How a three-helix minibinder meets a SWIM-type domain

The target is the SWIM-type domain-containing protein from Saccharolobus, perhaps only one domain of it. Nothing here was tested at the bench: the structures are computed, and every effect on binding is a model's prediction.

Target sequence: MEDYRIQIKARKAVKEKRYINIRSSDGIFSIFIYLGKSQDYIVTSNACTCPSYLFNVILKKKHKYCYHIIGLKYALTAEQITRIMLPINEIRDILIDIYAYGKSLKLRKLMSRKENDFE

The binder is a 67-residue minibinder.

Starting design: NKYIKKMAKILKEFLSDSLTIESKRKFKKNKKEIKKKFKKFEDELAKLKGPRSIQIIAHLKELFGIQ

How does it sit? Helices 1 and 3 face the target; helix 2 stays out of the interface. On helix 1, the binder's Ile4, Ala8 and Leu11 lie along the target's Tyr99, Ala100 and Tyr101, Lys12 rests on Ile96, and Leu19 reaches Phe29, Ile88 and Arg92. On helix 3, the side chains of Arg52, Gln55 and His59 hydrogen-bond to the target's backbone, Ile56 and Leu60 cover Tyr99, Glu62 sits by Thr44, Asn46 and Ala47, and Leu63 packs against Phe29 and Ile31.

Each round edits the reference, meaning the best design so far. An edited design becomes the new reference only if it is predicted to be better.

1. Is complex formation with the target favoured or disfavoured by Leu11Tyr and Gln55Glu together? Prediction: Disfavoured, by a large margin, so the reference stays. Leu11 had packed on the target's Tyr99 and Ala100. Gln55 had hydrogen-bonded to the backbone of Cys48, Thr49 and Cys50, and packed on Thr49, Leu54 and Ile58. The edited pair gives no trustworthy placement on the target, so no new contacts can be read. Perhaps a charged Glu suits that backbone less well than a neutral amide, though the round cannot separate the two edits.

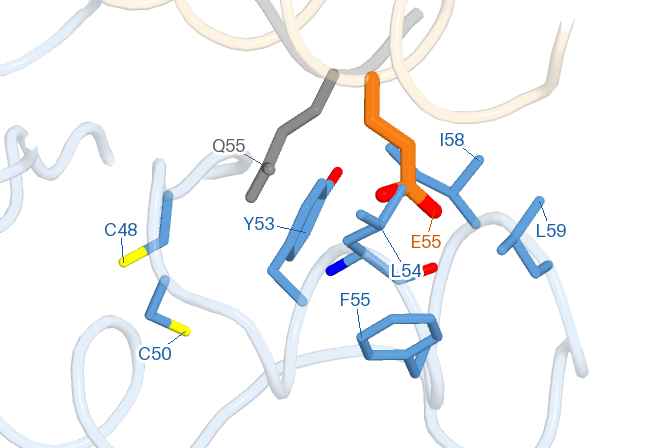
Gln55Glu laid onto the earlier design's pose, with the old side chain gray, the new one orange and target residues including Cys48, Cys50, Leu54 and Ile58 blue. The close-ups each come from a single predicted structure, whose polar contacts are dashed; only those that persist from model to model count as bonds in the text.

2. Do Leu15Glu, Ser23Ala and Gln55Asn make this binder a weaker binder of the target? Prediction: Yes, much weaker, and the reference is unchanged. Leu15 had only grazed Arg92, Leu95, Ile96 and Tyr99, Ser23 had packed on Ile88, and Gln55 had held the backbone at Cys48 to Cys50. Again the model cannot settle the edited binder on its target. Asn keeps the amide of Gln but is shorter, so it may not reach as well; Leu15Glu, which puts a charge near greasy residues, is an equally open suspect.

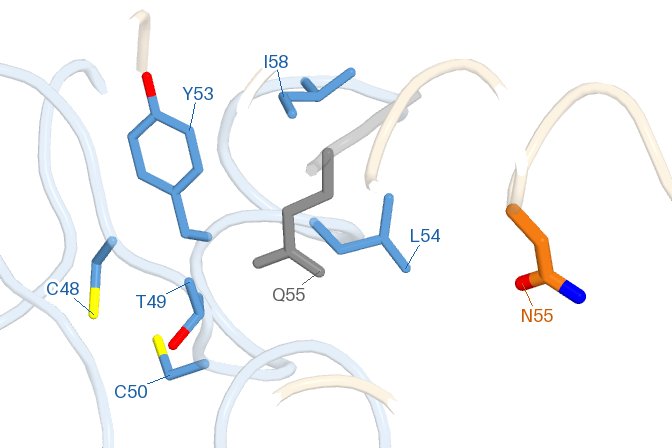
Gln55Asn laid onto the earlier design's pose, beside the target's Cys48, Thr49, Cys50, Leu54 and Ile58.

3. Would Ile4Tyr with Leu63Ser help or hurt the interaction with the target? Prediction: Hurt, and badly; the reference holds. Tyr4 keeps the packing on Tyr101 but gives up Ala100, which the binder's Met7 now covers. Ser63 loses Phe29 and Ile31 and merely brushes Thr44 and Tyr99. A likely contributor is the small, polar Ser replacing a greasy side chain, although Ile4Tyr came along with it.

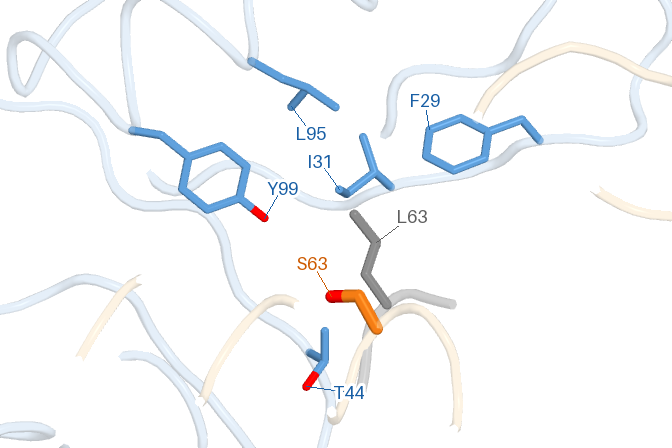
Leu63Ser, with the target's Phe29, Ile31, Thr44, Leu95 and Tyr99.

4. With Ile4Gln and Lys26Arg, is binding to the target tightened or loosened? Prediction: Tightened, by the look of it, and plainly so. This design becomes the reference, carrying Gln4 and Arg26 forward. Gln4 still packs on Tyr101 but leaves Ala100, which Met7 takes up. Residue 26 has no steady contact before or after. Elsewhere Leu19 gains Leu95 and Glu22 gains Phe29. Gln may suit the edge of this site because it can pack while staying polar; the round does not say which edit matters.

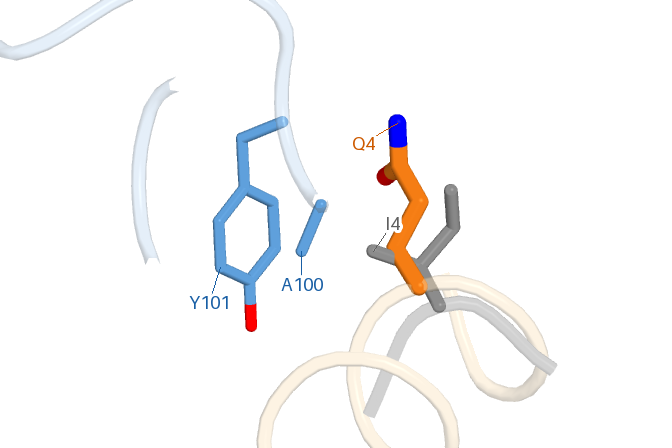
Ile4Gln, beside the target's Ala100 and Tyr101.

5. Is complex formation favoured or disfavoured by Gln4Asp and Arg52Phe? Prediction: Disfavoured, strongly; the reference stays. Asp4 still packs on Tyr101. Arg52 had hydrogen-bonded to the backbone of the target's Thr49, Ile98 and Tyr99, whereas Phe52 packs on Leu54 instead. The binder's Pro51 also loses Leu54, and Ser23 loses a backbone-to-backbone hydrogen bond with Ile28. A plausible reason is that Phe cannot replace Arg's side-chain hydrogen bonds, though Gln4Asp may share the blame.

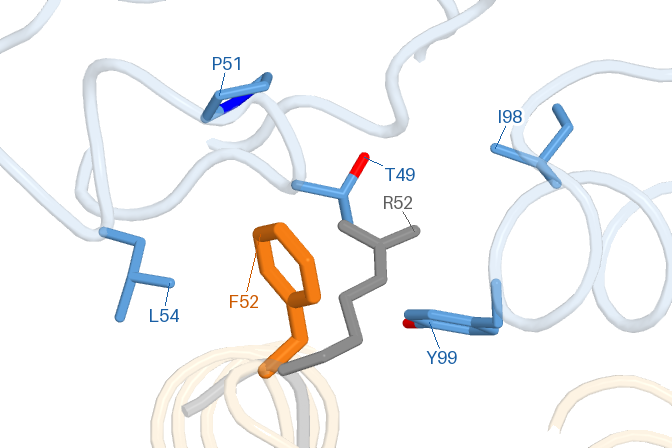
Arg52Phe, with the target's Thr49, Leu54, Ile98 and Tyr99.

6. Do Leu15Ile and Leu19Ile make this binder a weaker binder of the target? Prediction: Yes, weaker, and the reference is kept. Ile15 packs more fully than Leu15 did, on Arg92, Leu95 and Tyr99. Ile19 keeps Ile88 and Arg92 but loses Phe29 and Leu95, and Glu22 also lets go of Phe29. Both edits preserve greasiness, so the difference may lie in shape: Ile's branching seems to cover less at position 19.

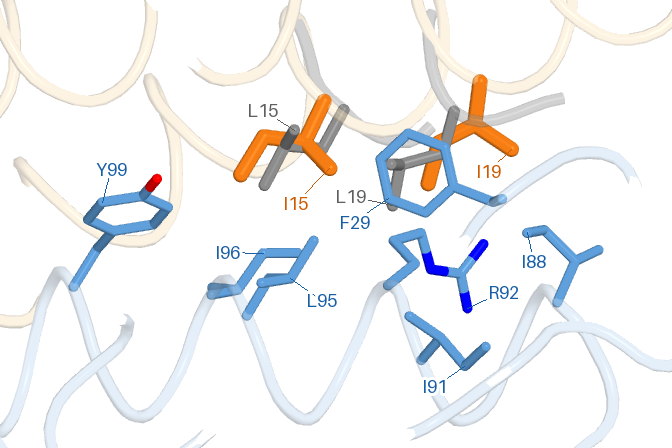
Leu15Ile and Leu19Ile, with the target's Phe29, Ile88, Arg92, Leu95 and Tyr99.

7. Would Leu19Tyr, His59Phe and Leu60Met help or hurt the interaction? Prediction: Hurt, by a wide margin; the reference stands. Tyr19 has no lasting contact where Leu19 had touched Phe29, Ile88, Arg92 and Leu95. Phe59 keeps all of His59's packing, on Ile42, Ala47, Cys48, Thr49 and Tyr99, but loses the hydrogen bonds to Tyr99 and to the backbone of Ile42. Met60 still packs on Tyr99. The lost contacts at 19 and the lost polarity at 59 could both contribute.

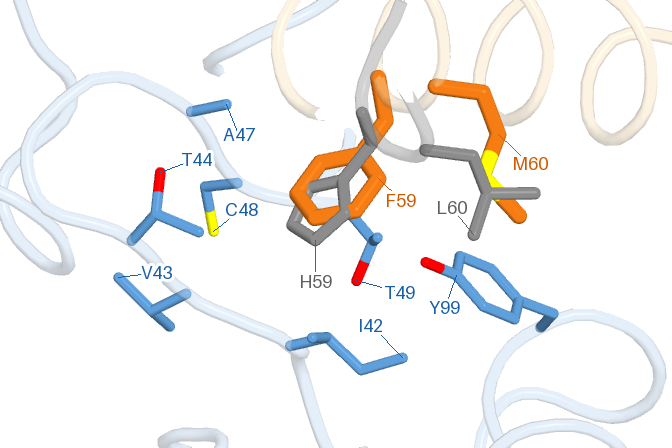
His59Phe and Leu60Met, with the target's Ile42, Ala47, Cys48, Thr49 and Tyr99.

8. With Leu11Met and Pro51Glu, is binding tightened or loosened? Prediction: Loosened, by the look of it, and clearly; no change to the reference. Met11 trades Ala100 for Ile96 and keeps Tyr99. Glu51 hardly meets Leu54, on which Pro51 had packed. Arg52 loses its bond to the backbone of Ile98, and Ile56 loses Tyr99. A charged Glu is probably a poor partner for the target's greasy Leu54, but Leu11Met is not cleared.

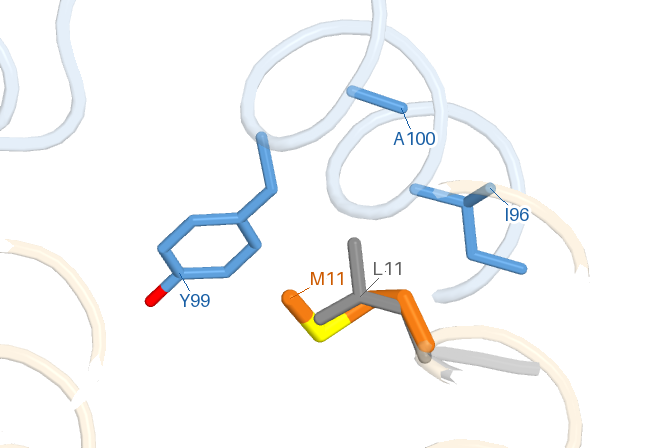
Leu11Met, with the target's Ile96, Tyr99 and Ala100.

9. Is complex formation favoured or disfavoured by Glu22Lys and Leu60Gln? Prediction: Disfavoured, heavily, so the reference remains. Lys22 packs on Phe29 just as Glu22 did, and Gln60 stays on Tyr99 and even adds a hydrogen bond to it. The losses lie elsewhere: Leu11 from Ala100, Ser23's backbone bond with Ile28, and Arg52's bond at Ile98. These contacts hardly explain so large a drop. Swapping a greasy residue for a polar one at 60 may cost something, but that is a guess.

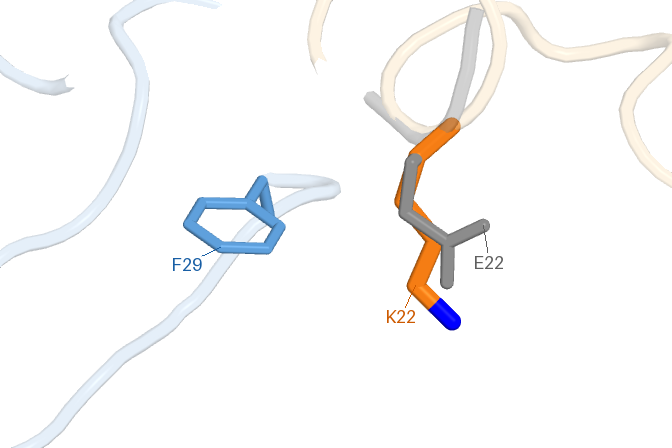
Glu22Lys, beside the target's Phe29.

10. Do Gln4Ile, His59Asp and Glu62Asp make this a weaker binder? Prediction: Yes, weaker; the reference keeps its place. Ile4, the starting residue, regains Ala100 beside Tyr101. Asp59 keeps Ala47 and both its packing and hydrogen bond with Tyr99, but loses Ile42, Cys48 and Thr49. Asp62 now bonds to Thr44 and loses Asn46 and Ala47. Asp is shorter than Glu, which may explain the narrower reach at 62. Which edit does the harm stays open.

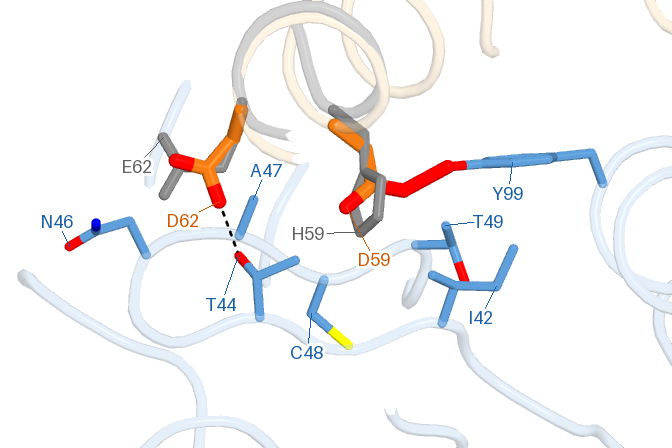
His59Asp and Glu62Asp, with the target's Ile42, Thr44, Asn46, Ala47 and Tyr99.

11. Would Leu11Met and Lys12Val help or hurt the interaction? Prediction: Hurt, severely; the reference is untouched. Met11 again takes Ile96 in place of Ala100 while holding Tyr99. Val12 still packs on Ile96, as Lys12 did, and Leu15 joins it there. The contacts show little sign of such a loss. Removing Lys12's positive charge is one possible cause, but the structure does not confirm it.

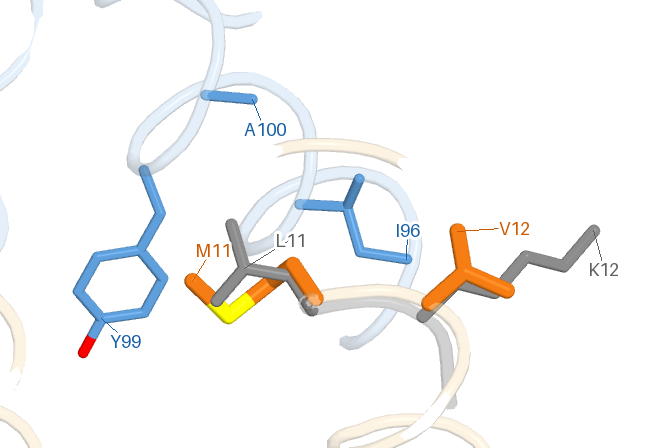
Leu11Met and Lys12Val, with the target's Ile96, Tyr99 and Ala100.

12. With Ala8Ile and Leu11Ile, is binding tightened or loosened? Prediction: Loosened, by the look of it, and greatly; the reference stays. Ile8 adds Ala100 to Tyr101, while Ile11 keeps only Tyr99. Leu15 gains Leu95, Ile96 and Tyr99, yet Met7 loses Ala100, Leu19 loses Leu95, and Ser23's backbone bond with Ile28 goes. Perhaps the larger Ile8 crowds its neighbours where small Ala fitted, though the two edits cannot be told apart.

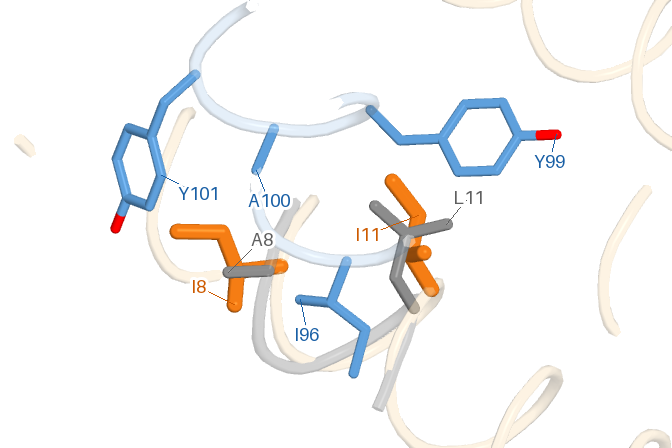
Ala8Ile and Leu11Ile, with the target's Ile96, Tyr99, Ala100 and Tyr101.

13. Is complex formation favoured or disfavoured by Gln4Tyr and Gln55Trp? Prediction: Disfavoured, by a large margin; the reference holds. Tyr4 packs on Tyr101 as Gln4 did. Trp55 keeps a hydrogen bond to the backbone of Cys48 but loses those at Thr49 and Cys50, and its packing shifts from Ile58 to Cys50. Bulky, mostly greasy Trp seems unable to do the polar work of Gln here, although Gln4Tyr may also count against the design.

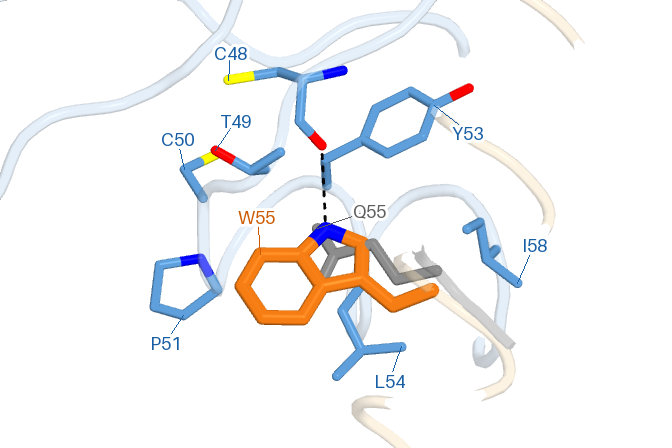
Gln55Trp, with the target's Cys48, Thr49, Cys50, Leu54 and Ile58.

14. Do Met7Phe, Leu11Pro and Arg52Lys make this a weaker binder? Prediction: Yes, far weaker, and the reference goes on unchanged. Met7 had touched Ala100, Leu11 had touched Tyr99 and Ala100, and Arg52 had bonded to the backbone of Thr49, Ile98 and Tyr99. The model finds no reliable way to dock the edited chain. Pro within a helix usually disrupts it, which makes Leu11Pro a strong suspect, but not a proven one.

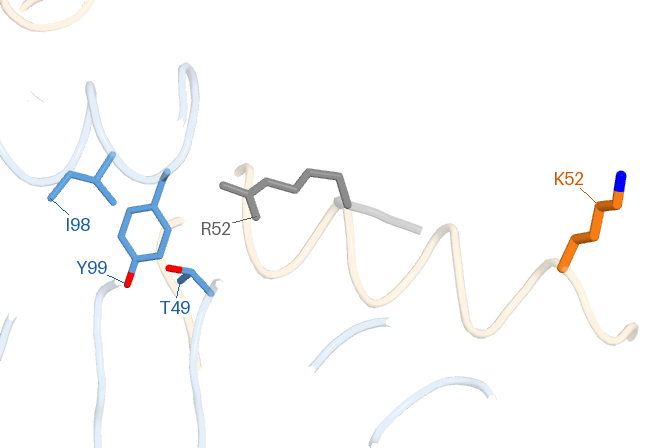
Arg52Lys laid onto the earlier design's pose, with the target's Thr49, Ile98 and Tyr99.

15. Would Lys24His, Glu62Thr and Leu63Ile help or hurt the interaction? Prediction: Neither, really; the design ranks about level, so the reference is not replaced. His24 gains packing on Asp26 and Gly27 and a hydrogen bond to the backbone of Asp26. Thr62 keeps only Ala47, losing Thr44 and Asn46. Ile63 holds Phe29 and Ile31 and adds Thr44. Gains at one end may offset losses at the other, with position 63 staying greasy throughout.

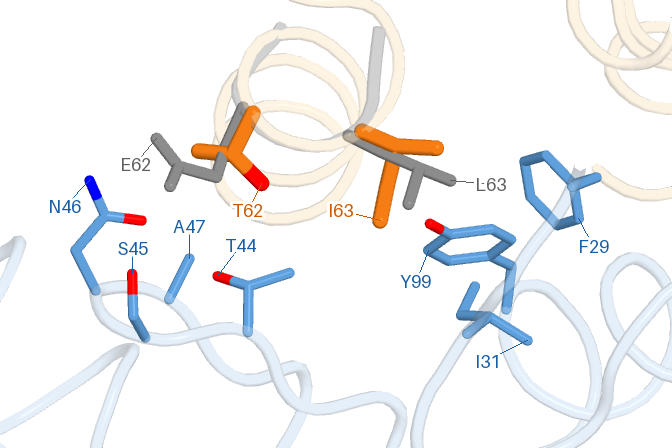
Glu62Thr and Leu63Ile, with the target's Phe29, Ile31, Thr44, Asn46 and Ala47.

16. With Met7Glu and Leu15Asn, is binding tightened or loosened? Prediction: Loosened, by the look of it, and drastically; the reference stays. Met7 had packed on Ala100, and Leu15 had lightly met Arg92, Leu95 and Ile96. With the edits, the binder's position on the target becomes too uncertain to interpret. Both replace greasy side chains with polar or charged ones against a largely greasy surface, a likely reason, with the shares unknown.

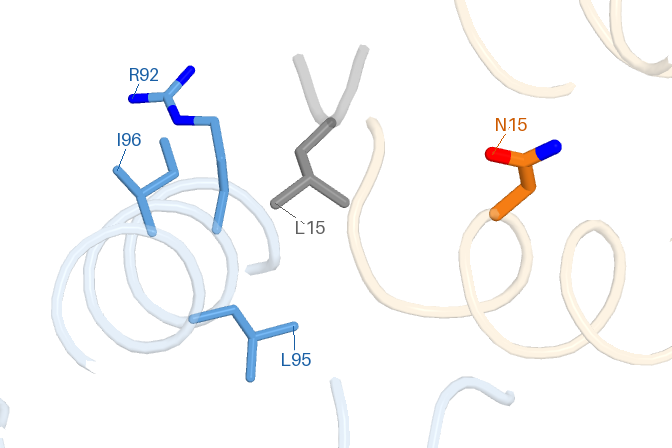
Leu15Asn laid onto the earlier design's pose, with the target's Arg92, Leu95 and Ile96.

17. Is complex formation favoured or disfavoured by Glu22Gly, Ile56Leu and Glu62Leu? Prediction: Disfavoured, plainly; the reference remains. Gly22 has no side chain to rest on Phe29. Leu56 covers Tyr99 as Ile56 did. Leu62 packs on Asn46 and Ala47 but loses Thr44 and the hydrogen bond to Asn46. A greasy Leu cannot make that polar contact, which may matter, as may the empty space at 22.

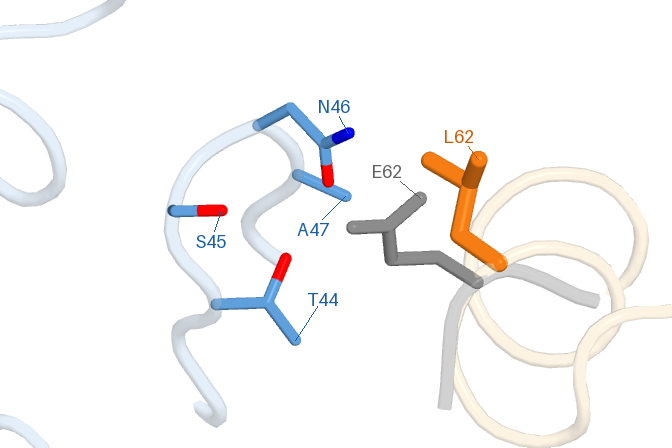
Glu62Leu, with the target's Thr44, Ser45, Asn46 and Ala47.

18. Do Leu15Phe and Arg52Gln make this a weaker binder? Prediction: Yes, much weaker; the reference is retained. Phe15 packs broadly, on Arg92, Leu95, Ile96 and Tyr99. Gln52 loses every backbone hydrogen bond Arg52 had made and only skims Leu54. Leu19 also leaves Leu95, and Glu22 leaves Phe29. Gln is shorter than Arg and uncharged, so it may not replace it; the added packing at 15 evidently does not rescue the pair.

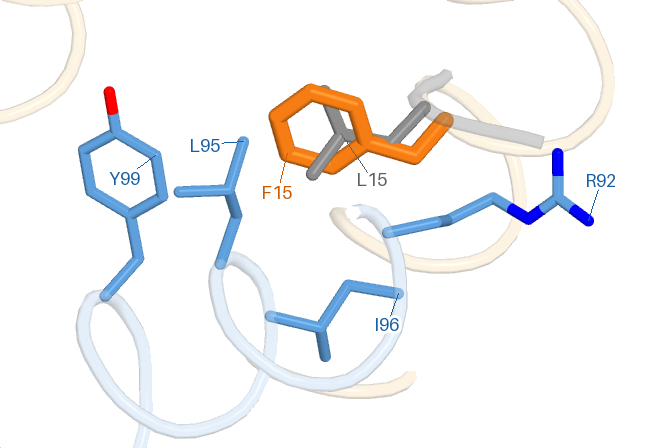
Leu15Phe, with the target's Arg92, Leu95, Ile96 and Tyr99.

19. Would Arg25Gly, Lys40Ile and His59Asp help or hurt the interaction? Prediction: Help, plainly, and this design becomes the reference. Gly25 barely meets Ile28, and Ile40 lies away from the target, as Lys40 did. Asp59 keeps Ile42, Ala47, Thr49 and its hydrogen bond to Tyr99, but loses Cys48 and the bond to the backbone of Ile42. Leu15 gains Leu95 and Ser16 bonds to Arg92, yet both also appeared in round 10, which was predicted weaker. The contacts therefore do not explain the gain, nor show which edit brings it.

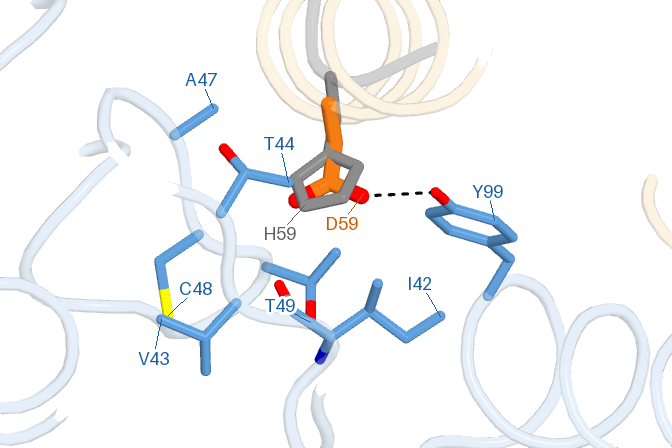
His59Asp, with the target's Ile42, Ala47, Cys48, Thr49 and Tyr99.

The best design overall is this last one. It carries Ile4Gln, Arg25Gly, Lys26Arg, Lys40Ile and His59Asp, and is predicted to be far better than the start.

Final design: NKYQKKMAKILKEFLSDSLTIESKGRFKKNKKEIKKKFKIFEDELAKLKGPRSIQIIADLKELFGIQ

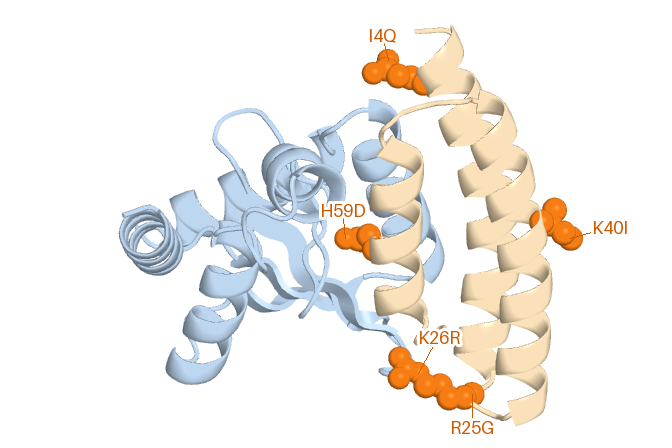
The whole final complex, target pale blue and binder pale orange, with the side chains that differ from the start as orange spheres.

So what does this target want from a binder? The predictions favor a greasy strip on helix 1 and a more polar grip on helix 3.

On helix 1, keep Leu at 11 and 19: every replacement tried there came in a losing round, though never alone. Position 15 also looks best as Leu, with Glu and Asn the riskiest choices. Small Ala at 8 and greasy Met at 7 are the safer picks. At 4, at the edge by Tyr101, Gln is favored over the alternatives tried, always in company.

On helix 3, keep Arg52 and Gln55, whose side chains reach the target's backbone. Phe, Lys and Gln at 52, and Glu, Asn and Trp at 55, all fell in badly losing rounds. Position 59 seems to want a polar side chain that can bond to Tyr99; Asp works in the final design but also appeared in a losing round. Position 63 should stay greasy, as Leu or Ile, and 60 is best left as Leu. Position 62 is more forgiving: Thr was tolerated in a round that came out level.

What should be avoided? Charge or lost greasiness facing Leu95, Ile96 and Ala100, Pro inside helix 1, and the assumption that more packing means tighter binding. Several rounds gained contacts and were still predicted to bind less well.